The target is a DUF982 domain-containing protein from the Rhizobium/Agrobacterium group.

Target sequence: MQRLGVMDWHRSEDFAPLMLVMSGKEEHRLVTSLREIAEALIVAWPTDDGEEYMAAVKICLDAIYGNIPAKAARAALIRAAEEAGIPVITVVH

Starting minibinder: PFRSIRYVKSFEELEEYSKEFHIWAKEEAERAARENGLSEEEKQALISISLSLHELKKELWILFNQ

In silico complex, binder last:
């Protein structure tokens, strides 16, 4: 059954980490959870537009509500970062 | 460019921010339509896209700041 509330978006058990390399400041942002995806998109993102950015915000919301897997939001974040020119470093298990 | 939602500090400020964004989005679409020769349909599509993204970002902000 679909959840009516927000899942525990702080959990990272099924979320492979990724690193966003913010340009010009040697600023790195480690993303390990849905909450950290949301934080990057709302607080840290350098742009407020773009097709992939909009998709990432929508997919992130769907994942927070439990309608789709967190890995889908992770994939969407990577596409949004590519669109915005933000290097992404992925870590394999 | 319109100010980032990241600087909104309260739910009261979010309401004001949203009203201001709606006005800005319509004015920006009018400017873009004049500068690029957009049809009325194309202009309305730009407004709709901007407002849709705005509402999604508001929902994320609310969840983050609850």
């Amino acid at each position: 059954m679909q959840r009516l509330g927000v899942m525990d978006w702080h959990r990272s058990e099924d979320f492979a980490p990724l690193m966003l390399v913010m340009s010009g400041k040697e600023e790195h942002r480690l993303v390990t959870s849905l909450r950290e995806i949301a934080e990057a998109l709302i607080v840290a993102w350098p742009t407020d537009d773009g097709e992939e950015y909009m998709a990432a915000v929508k997919i992130c919301l769907d994942a927070i509500y439990g309608n789709i897997p967190a890995k889908a939001a992770r994939a969407a974040l990577i596409r949004a970062a590519e669109e915005a020119g933000i290097p992404v470093i992925t870590v394999v298990h | 460019p319109f100010r980032s939602i990241r600087y909104v500090k309260s739910f009261e400020e979010l309401e004001e921010y949203s009203k201001e964004f709606h006005i800005w989005a319509k004015e920006e679409a009018e400017r873009a339509a004049r500068e690029n020769g957009l049809s009325e349909e194309e202009k309305q599509a730009l407004i709709s896209i901007s407002l849709s993204l705005h509402e999604l970002k508001k929902e994320l902000w609310i969840l983050f700041n609850q």

Every structure here is computed, and every verdict on binding comes from a prediction about the interface rather than a measurement.

What does p.Ile49Arg + p.Lys57Arg do in the binder's second helix?

Prediction: Binding is expected to improve. Binder Ile49 only grazes target Met54, whereas Arg49 forms a salt bridge with target Glu51. Arg57 gives up the lysine's contacts with target Ile42 and Asp48 but adds a hydrogen bond to target Tyr53. Either swap could be responsible. Both enter the template, the best design so far, on which the next is built and against which it is judged.

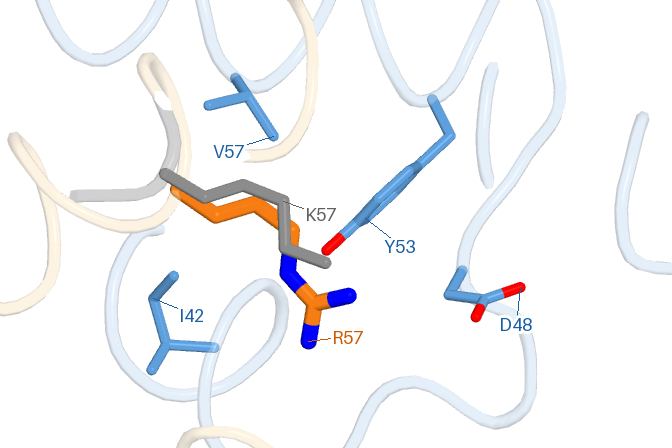
The p.Lys57Arg swap, with the old side chain in gray, the new one in orange, and target Ile42, Asp48, Tyr53 and Val57 in blue. In every panel, a dashed line is a polar contact in that particular model; only those that persist from model to model count as bonds in the text.

How does p.Leu53Val fare, midway between those arginines?

Prediction: Computed binding is reduced. The binder's leucine rests against target Tyr53 and Met54; valine keeps Met54 but trades Tyr53 for Asp48. The shorter side chain probably covers this patch less well, and valine is also less suited to a helix. The template keeps Leu53.

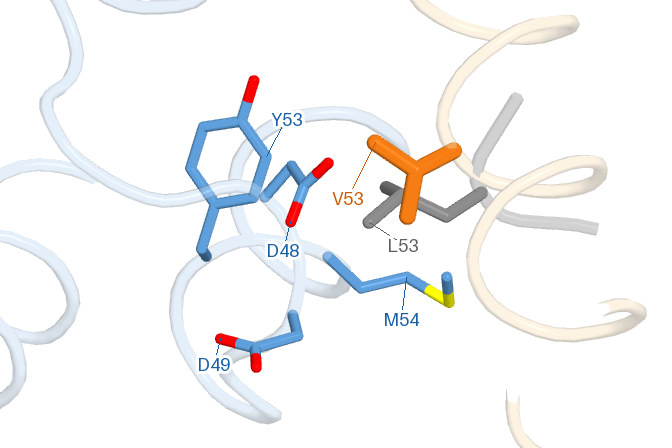
The p.Leu53Val swap beside target Asp48, Asp49, Tyr53 and Met54.

What about p.Phe64Leu, near the end of the same helix?

Prediction: This swap is predicted to be strongly beneficial. Leucine retains the ring's contacts with target Trp9, Arg35 and Glu39, adds Ala38 and Ile42, and hydrogen-bonds through its backbone to Arg35. Nearby, binder Trp61 now meets target Ile42, and binder Leu63 meets target Trp9. Shedding the bulky ring may let the helix settle more snugly. Leu64 joins the template.

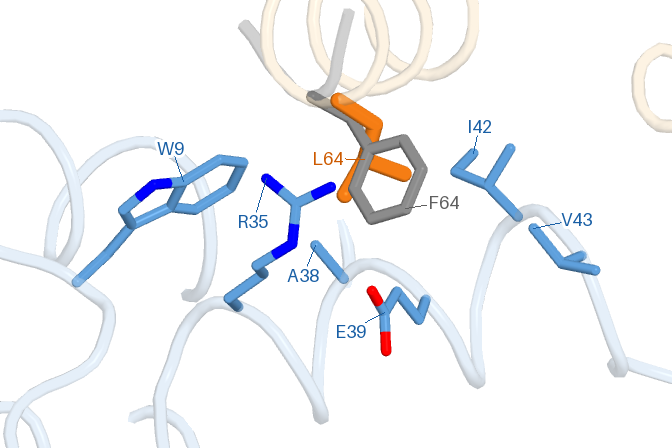
The p.Phe64Leu swap among target Trp9, Arg35, Ala38, Glu39, Ile42 and Val43.

What happens with p.Leu53Met?

Prediction: Modelled binding is essentially unchanged. Methionine preserves the packing against target Tyr53 and Met54 and also reaches Asp49. Binder Arg57 moves its hydrogen bond from target Tyr53 to the backbone of target Asp48. Unlike valine, methionine seems long enough to stand in for leucine, but the template stays as it is.

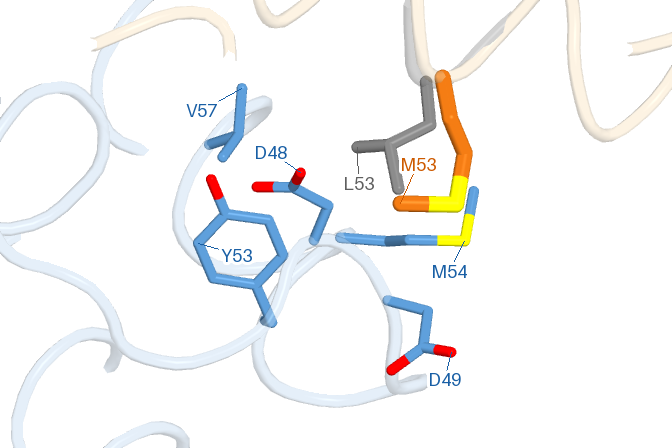
The p.Leu53Met swap with target Asp48, Asp49, Tyr53, Met54 and Val57.

How does p.Phe2Ala + p.Leu63Phe play out, at opposite ends of the binder?

Prediction: The pair is predicted to be neutral. In the binder's opening loop, Phe2 only brushes target Asp48, so alanine has little to lose. In the helix, Phe63 touches target Ile64 as leucine does, but neither it nor binder Leu64 holds on to target Trp9. Those Trp9 contacts appear dispensable here. Neither swap is kept.

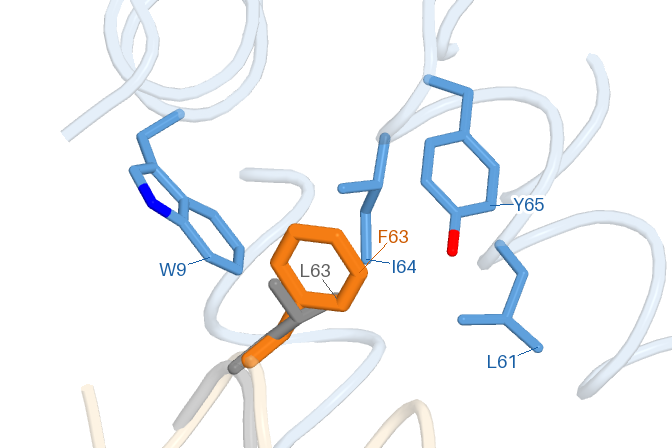
The p.Leu63Phe swap near target Trp9, Leu61, Ile64 and Tyr65.

What comes of p.Leu56Ile + p.Leu60Ile, on the helix's hydrophobic face?

Prediction: Expected binding stays about the same. Binder position 56 exchanges target Met54 for Val57 while keeping Lys58 and Leu61. Binder position 60 leaves target Val57, keeps Ile42 and Leu61, and picks up Ala38 and Ile64. The two isomers seem to redistribute much the same nonpolar packing, and the template retains its leucines.

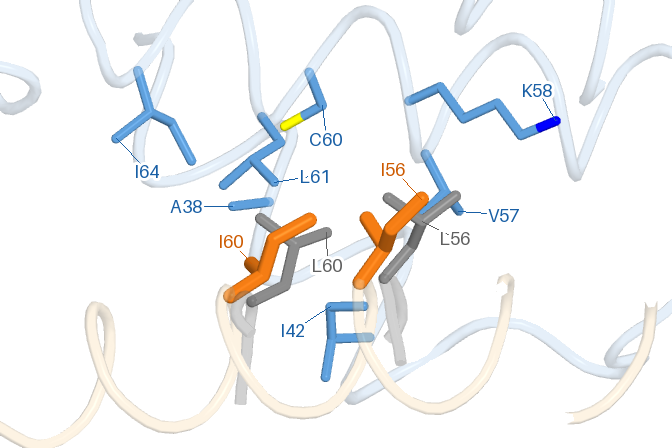
The p.Leu56Ile + p.Leu60Ile swaps against target Ala38, Ile42, Val57, Lys58, Cys60, Leu61 and Ile64.

And p.Leu60Ile by itself?

Prediction: This design is also predicted to be neutral. Isoleucine again loses target Val57 and keeps Ile42 and Leu61, this time gaining Ala38, Cys60 and Ile64. Meanwhile, binder Leu56 slips off target Leu61. Touching more residues need not mean a better fit, and the swap is left out.

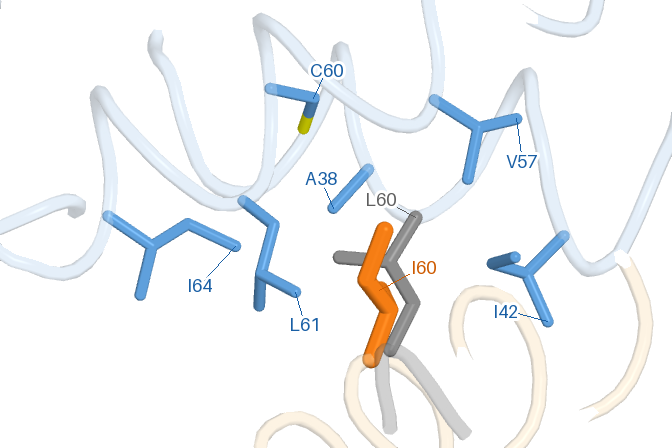
The p.Leu60Ile swap among target Ala38, Ile42, Val57, Cys60, Leu61 and Ile64.

What does p.Arg49Asn + p.Glu59Asp do at two charged positions on the helix?

Prediction: There is little change in computed binding. Both new side chains are shorter. Asn49 loses the salt bridge to target Glu51 and a hydrogen bond to the backbone of target Gly50. Asp59 still touches target Leu61 but no longer packs against or hydrogen-bonds to target Tyr65. These polar links may be worth little because water can satisfy the same groups. The template is unaltered.

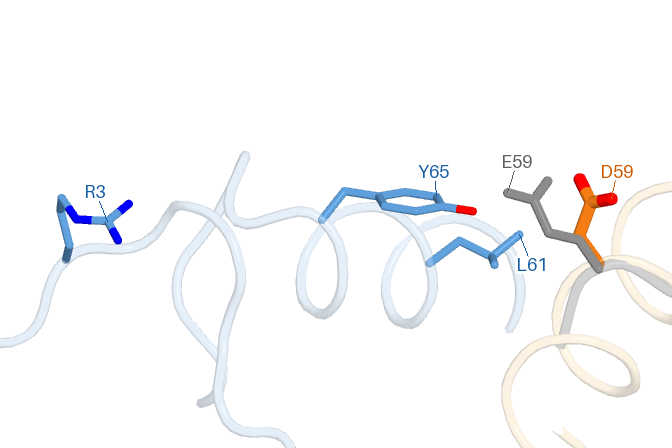
The p.Glu59Asp swap with target Arg3, Leu61 and Tyr65.

How does the interface respond to p.Leu60Met + p.Leu64Tyr?

Prediction: The combination is predicted to be deleterious. Binder Met60 keeps the leucine's partners and adds target Ala38, Leu41 and Cys60. Binder Tyr64 gains a hydrogen bond to target Glu39 but loses Ala38, Ile42 and the backbone bond to Arg35. Binder Trp61 and Leu63 also part from target Ile42 and Trp9, respectively. This resembles the earlier Phe64 arrangement, which casts suspicion on the large ring, although methionine may contribute. Both swaps are dropped.

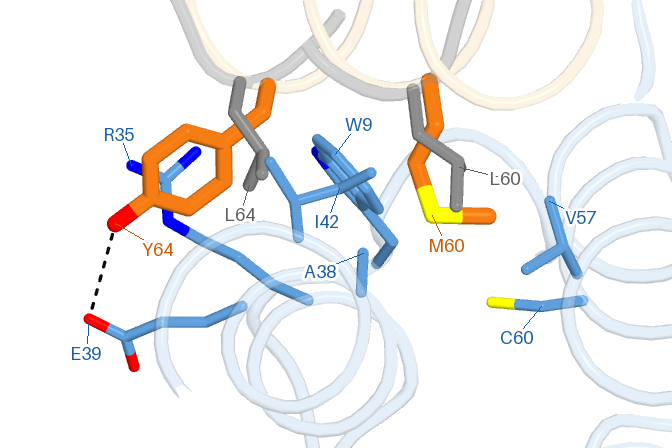
The p.Leu60Met + p.Leu64Tyr swaps beside target Trp9, Arg35, Ala38, Glu39, Ile42, Val57 and Cys60.

What is the effect of p.Arg57Ile, which replaces a charge with a hydrocarbon?

Prediction: Modelled binding holds roughly steady. Isoleucine lies against target Ile42 and Tyr53, as arginine does, but cannot make the hydrogen bond to Tyr53. Packing seems sufficient at this position, even without a positive charge. Arg57 remains in the template.

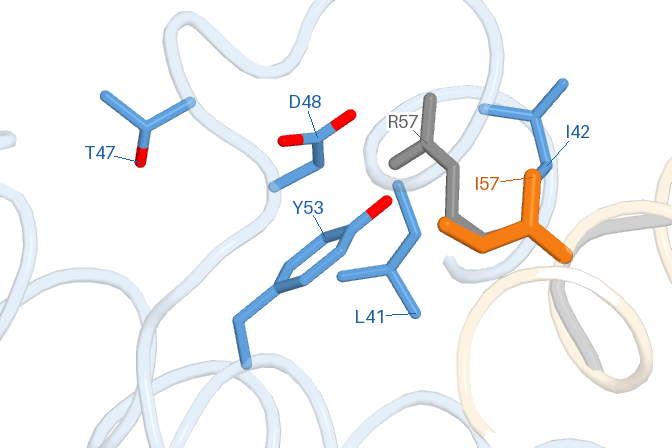
The p.Arg57Ile swap near target Leu41, Ile42, Thr47, Asp48 and Tyr53.

What about p.Leu53Arg, which replaces a hydrocarbon with a charge?

Prediction: Computed binding is improved. Arginine gives up target Tyr53 but stays against Met54, adding a salt bridge to Glu51 and a hydrogen bond to the backbone of Asp49. Binder Arg57 also rearranges, trading target Ile42 for Met54 and shifting its hydrogen bond from Tyr53 to the Asp48 backbone. Arginine plausibly suits position 53 because its long stem supplies packing while its charged tip reaches the target's acidic loop and the adjoining helix. Arg53 is carried forward.

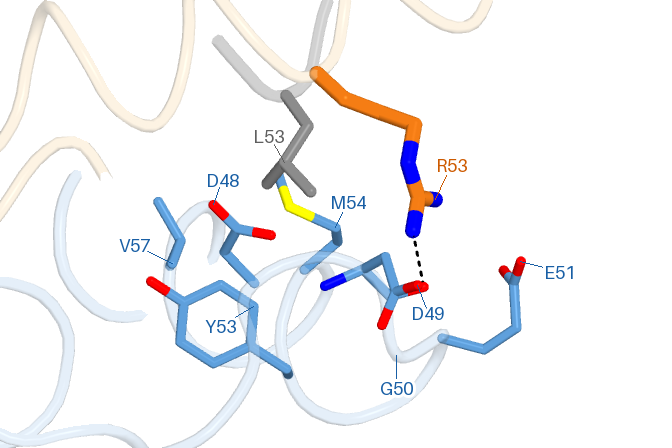
The p.Leu53Arg swap with target Asp48, Asp49, Gly50, Glu51, Tyr53, Met54 and Val57.

What does p.Arg6Pro do in the binder's opening loop?

Prediction: Expected binding is sharply reduced. Proline still touches target Val43 but loses the arginine's hydrogen bond to the backbone of target Trp45. The losses spread: binder Ile5 leaves target Ile42, binder Arg49 loses its salt bridge, and binder Arg53 loses its bond to target Asp49. The missing Trp45 bond, proline's rigid backbone, or both may unsettle the interface. The template keeps Arg6.

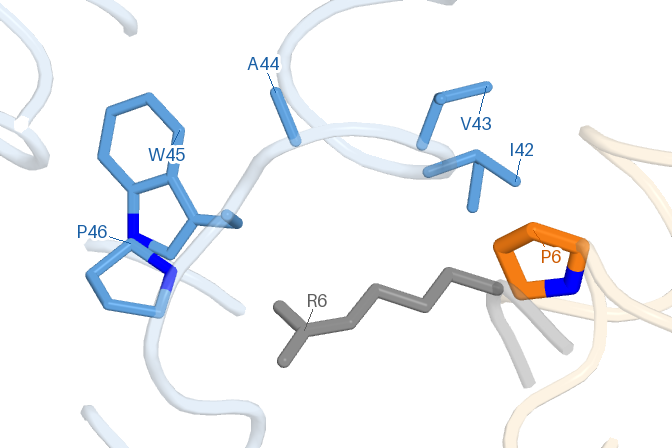
The p.Arg6Pro swap beside target Ile42, Val43, Ala44, Trp45 and Pro46.

How does p.Arg6Val + p.Leu64Trp compare with the template?

Prediction: This design is predicted to be strongly deleterious. Like proline, valine keeps target Val43 without bonding to Trp45. Tryptophan gains target Val43 but loses Trp9 and Ala38, and binder Arg49 and Arg53 both lose their salt bridges to target Glu51. Removing Arg6 and placing a large ring at position 64 are both plausible causes, and this design cannot separate them. Neither swap is adopted.

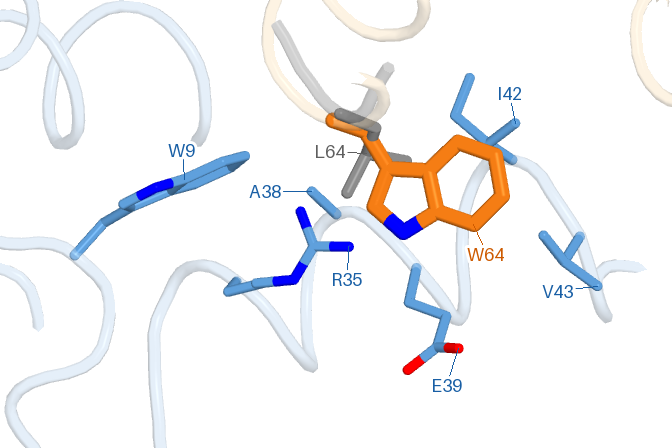
The p.Leu64Trp swap among target Trp9, Arg35, Ala38, Glu39, Ile42 and Val43.

What follows from p.Leu56Phe + p.Leu64His?

Prediction: Modelled binding is about unchanged. Binder Phe56 keeps target Leu61 and exchanges Met54 for Lys58. Binder His64 retains target Arg35 and Glu39, including the backbone hydrogen bond, but loses Trp9, Ala38 and Ile42. The contacts do not explain why this costs so little; histidine's smaller ring may be easier to accommodate, or Phe56 may compensate. The template stands.

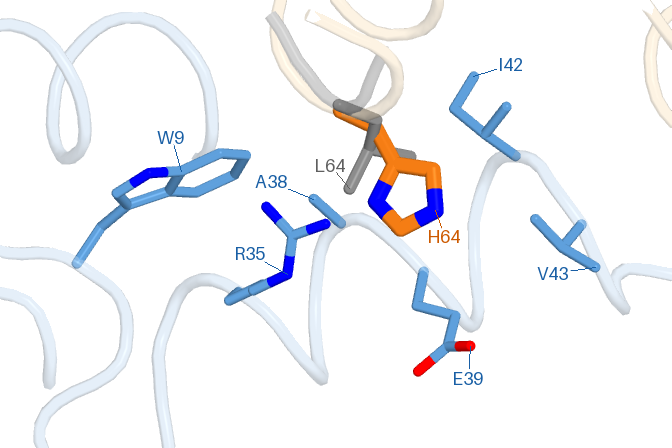
The p.Leu64His swap with target Trp9, Arg35, Ala38, Glu39, Ile42 and Val43.

Where does p.Arg49Ile + p.Leu64Ile land?

Prediction: Together, the swaps are predicted to be neutral. Binder Ile64 reproduces most of the leucine's packing, along with its backbone bond to target Arg35. Binder Ile49 loses the salt bridge to target Glu51 and finds no lasting partner. As in the asparagine design, that bridge appears optional. Neither swap is retained.

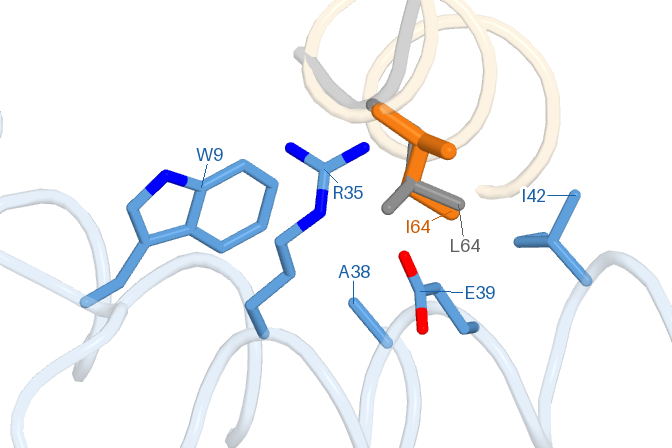
The p.Leu64Ile swap near target Trp9, Arg35, Ala38, Glu39 and Ile42.

What happens with p.Leu60Val + p.Trp61Leu, at neighboring helix positions?

Prediction: Computed binding is greatly reduced. Binder Val60 still meets target Ala38, Ile42 and Leu61 but no longer reaches Leu41, Val57 or Cys60. The new leucine at binder position 61 touches target Ile42, as tryptophan does. The binder shifts on the target, and although its Arg53 and Arg57 find new backbone partners, its Arg6 loses the bond to target Trp45. Shrinking both side chains probably removes support from the hydrophobic center, though neither can be blamed alone. Both swaps are discarded.

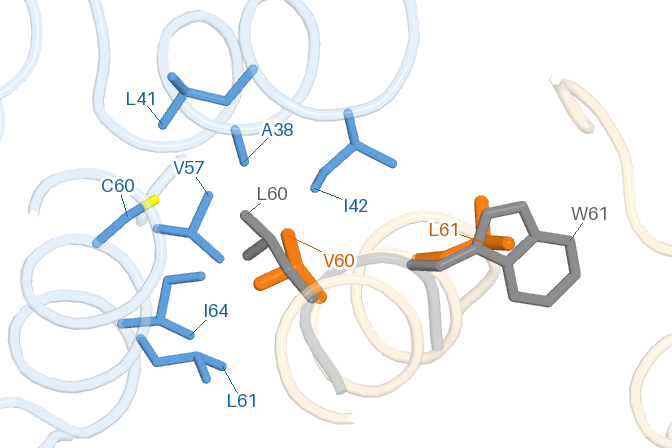
The p.Leu60Val + p.Trp61Leu swaps against target Ala38, Leu41, Ile42, Val57, Cys60, Leu61 and Ile64.

The best design of the series carries p.Ile49Arg + p.Leu53Arg + p.Lys57Arg + p.Phe64Leu. Its predicted binding is greatly improved over the start, and its interface is modelled with confidence.

Final minibinder: PFRSIRYVKSFEELEEYSKEFHIWAKEEAERAARENGLSEEEKQALISRSLSRHELRKELWILLNQ

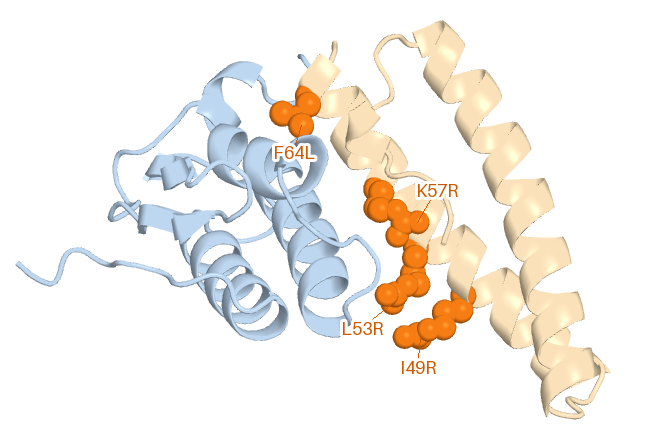
The whole final complex, with the target in pale blue, the binder in pale orange, and side chains that differ from the start as orange spheres.

So what does this target want from a binder? The predictions favor a helix that presents medium-sized hydrophobic side chains to the target's helices. Binder Leu60 sits among target Ala38, Leu41, Ile42, Val57, Cys60 and Leu61, while binder Leu64 meets target Trp9, Arg35, Ala38, Glu39 and Ile42. Isoleucine appears acceptable at either position, and histidine is tolerated at 64 in one paired design.

On either side of that packing, the predictions favor arginine at binder position 53, reaching target Asp49 and Glu51, and at binder position 6, bonding to the backbone of target Trp45. Binder positions 49, 56, 57, 59 and 63 look more forgiving, although most of that evidence comes from paired swaps.

The predictions argue against proline at binder position 6, valine at 53 and phenylalanine at 64. With less certainty about the individual swaps, they also disfavor valine at 6, tyrosine or tryptophan at 64, and shrinking positions 60 and 61 together.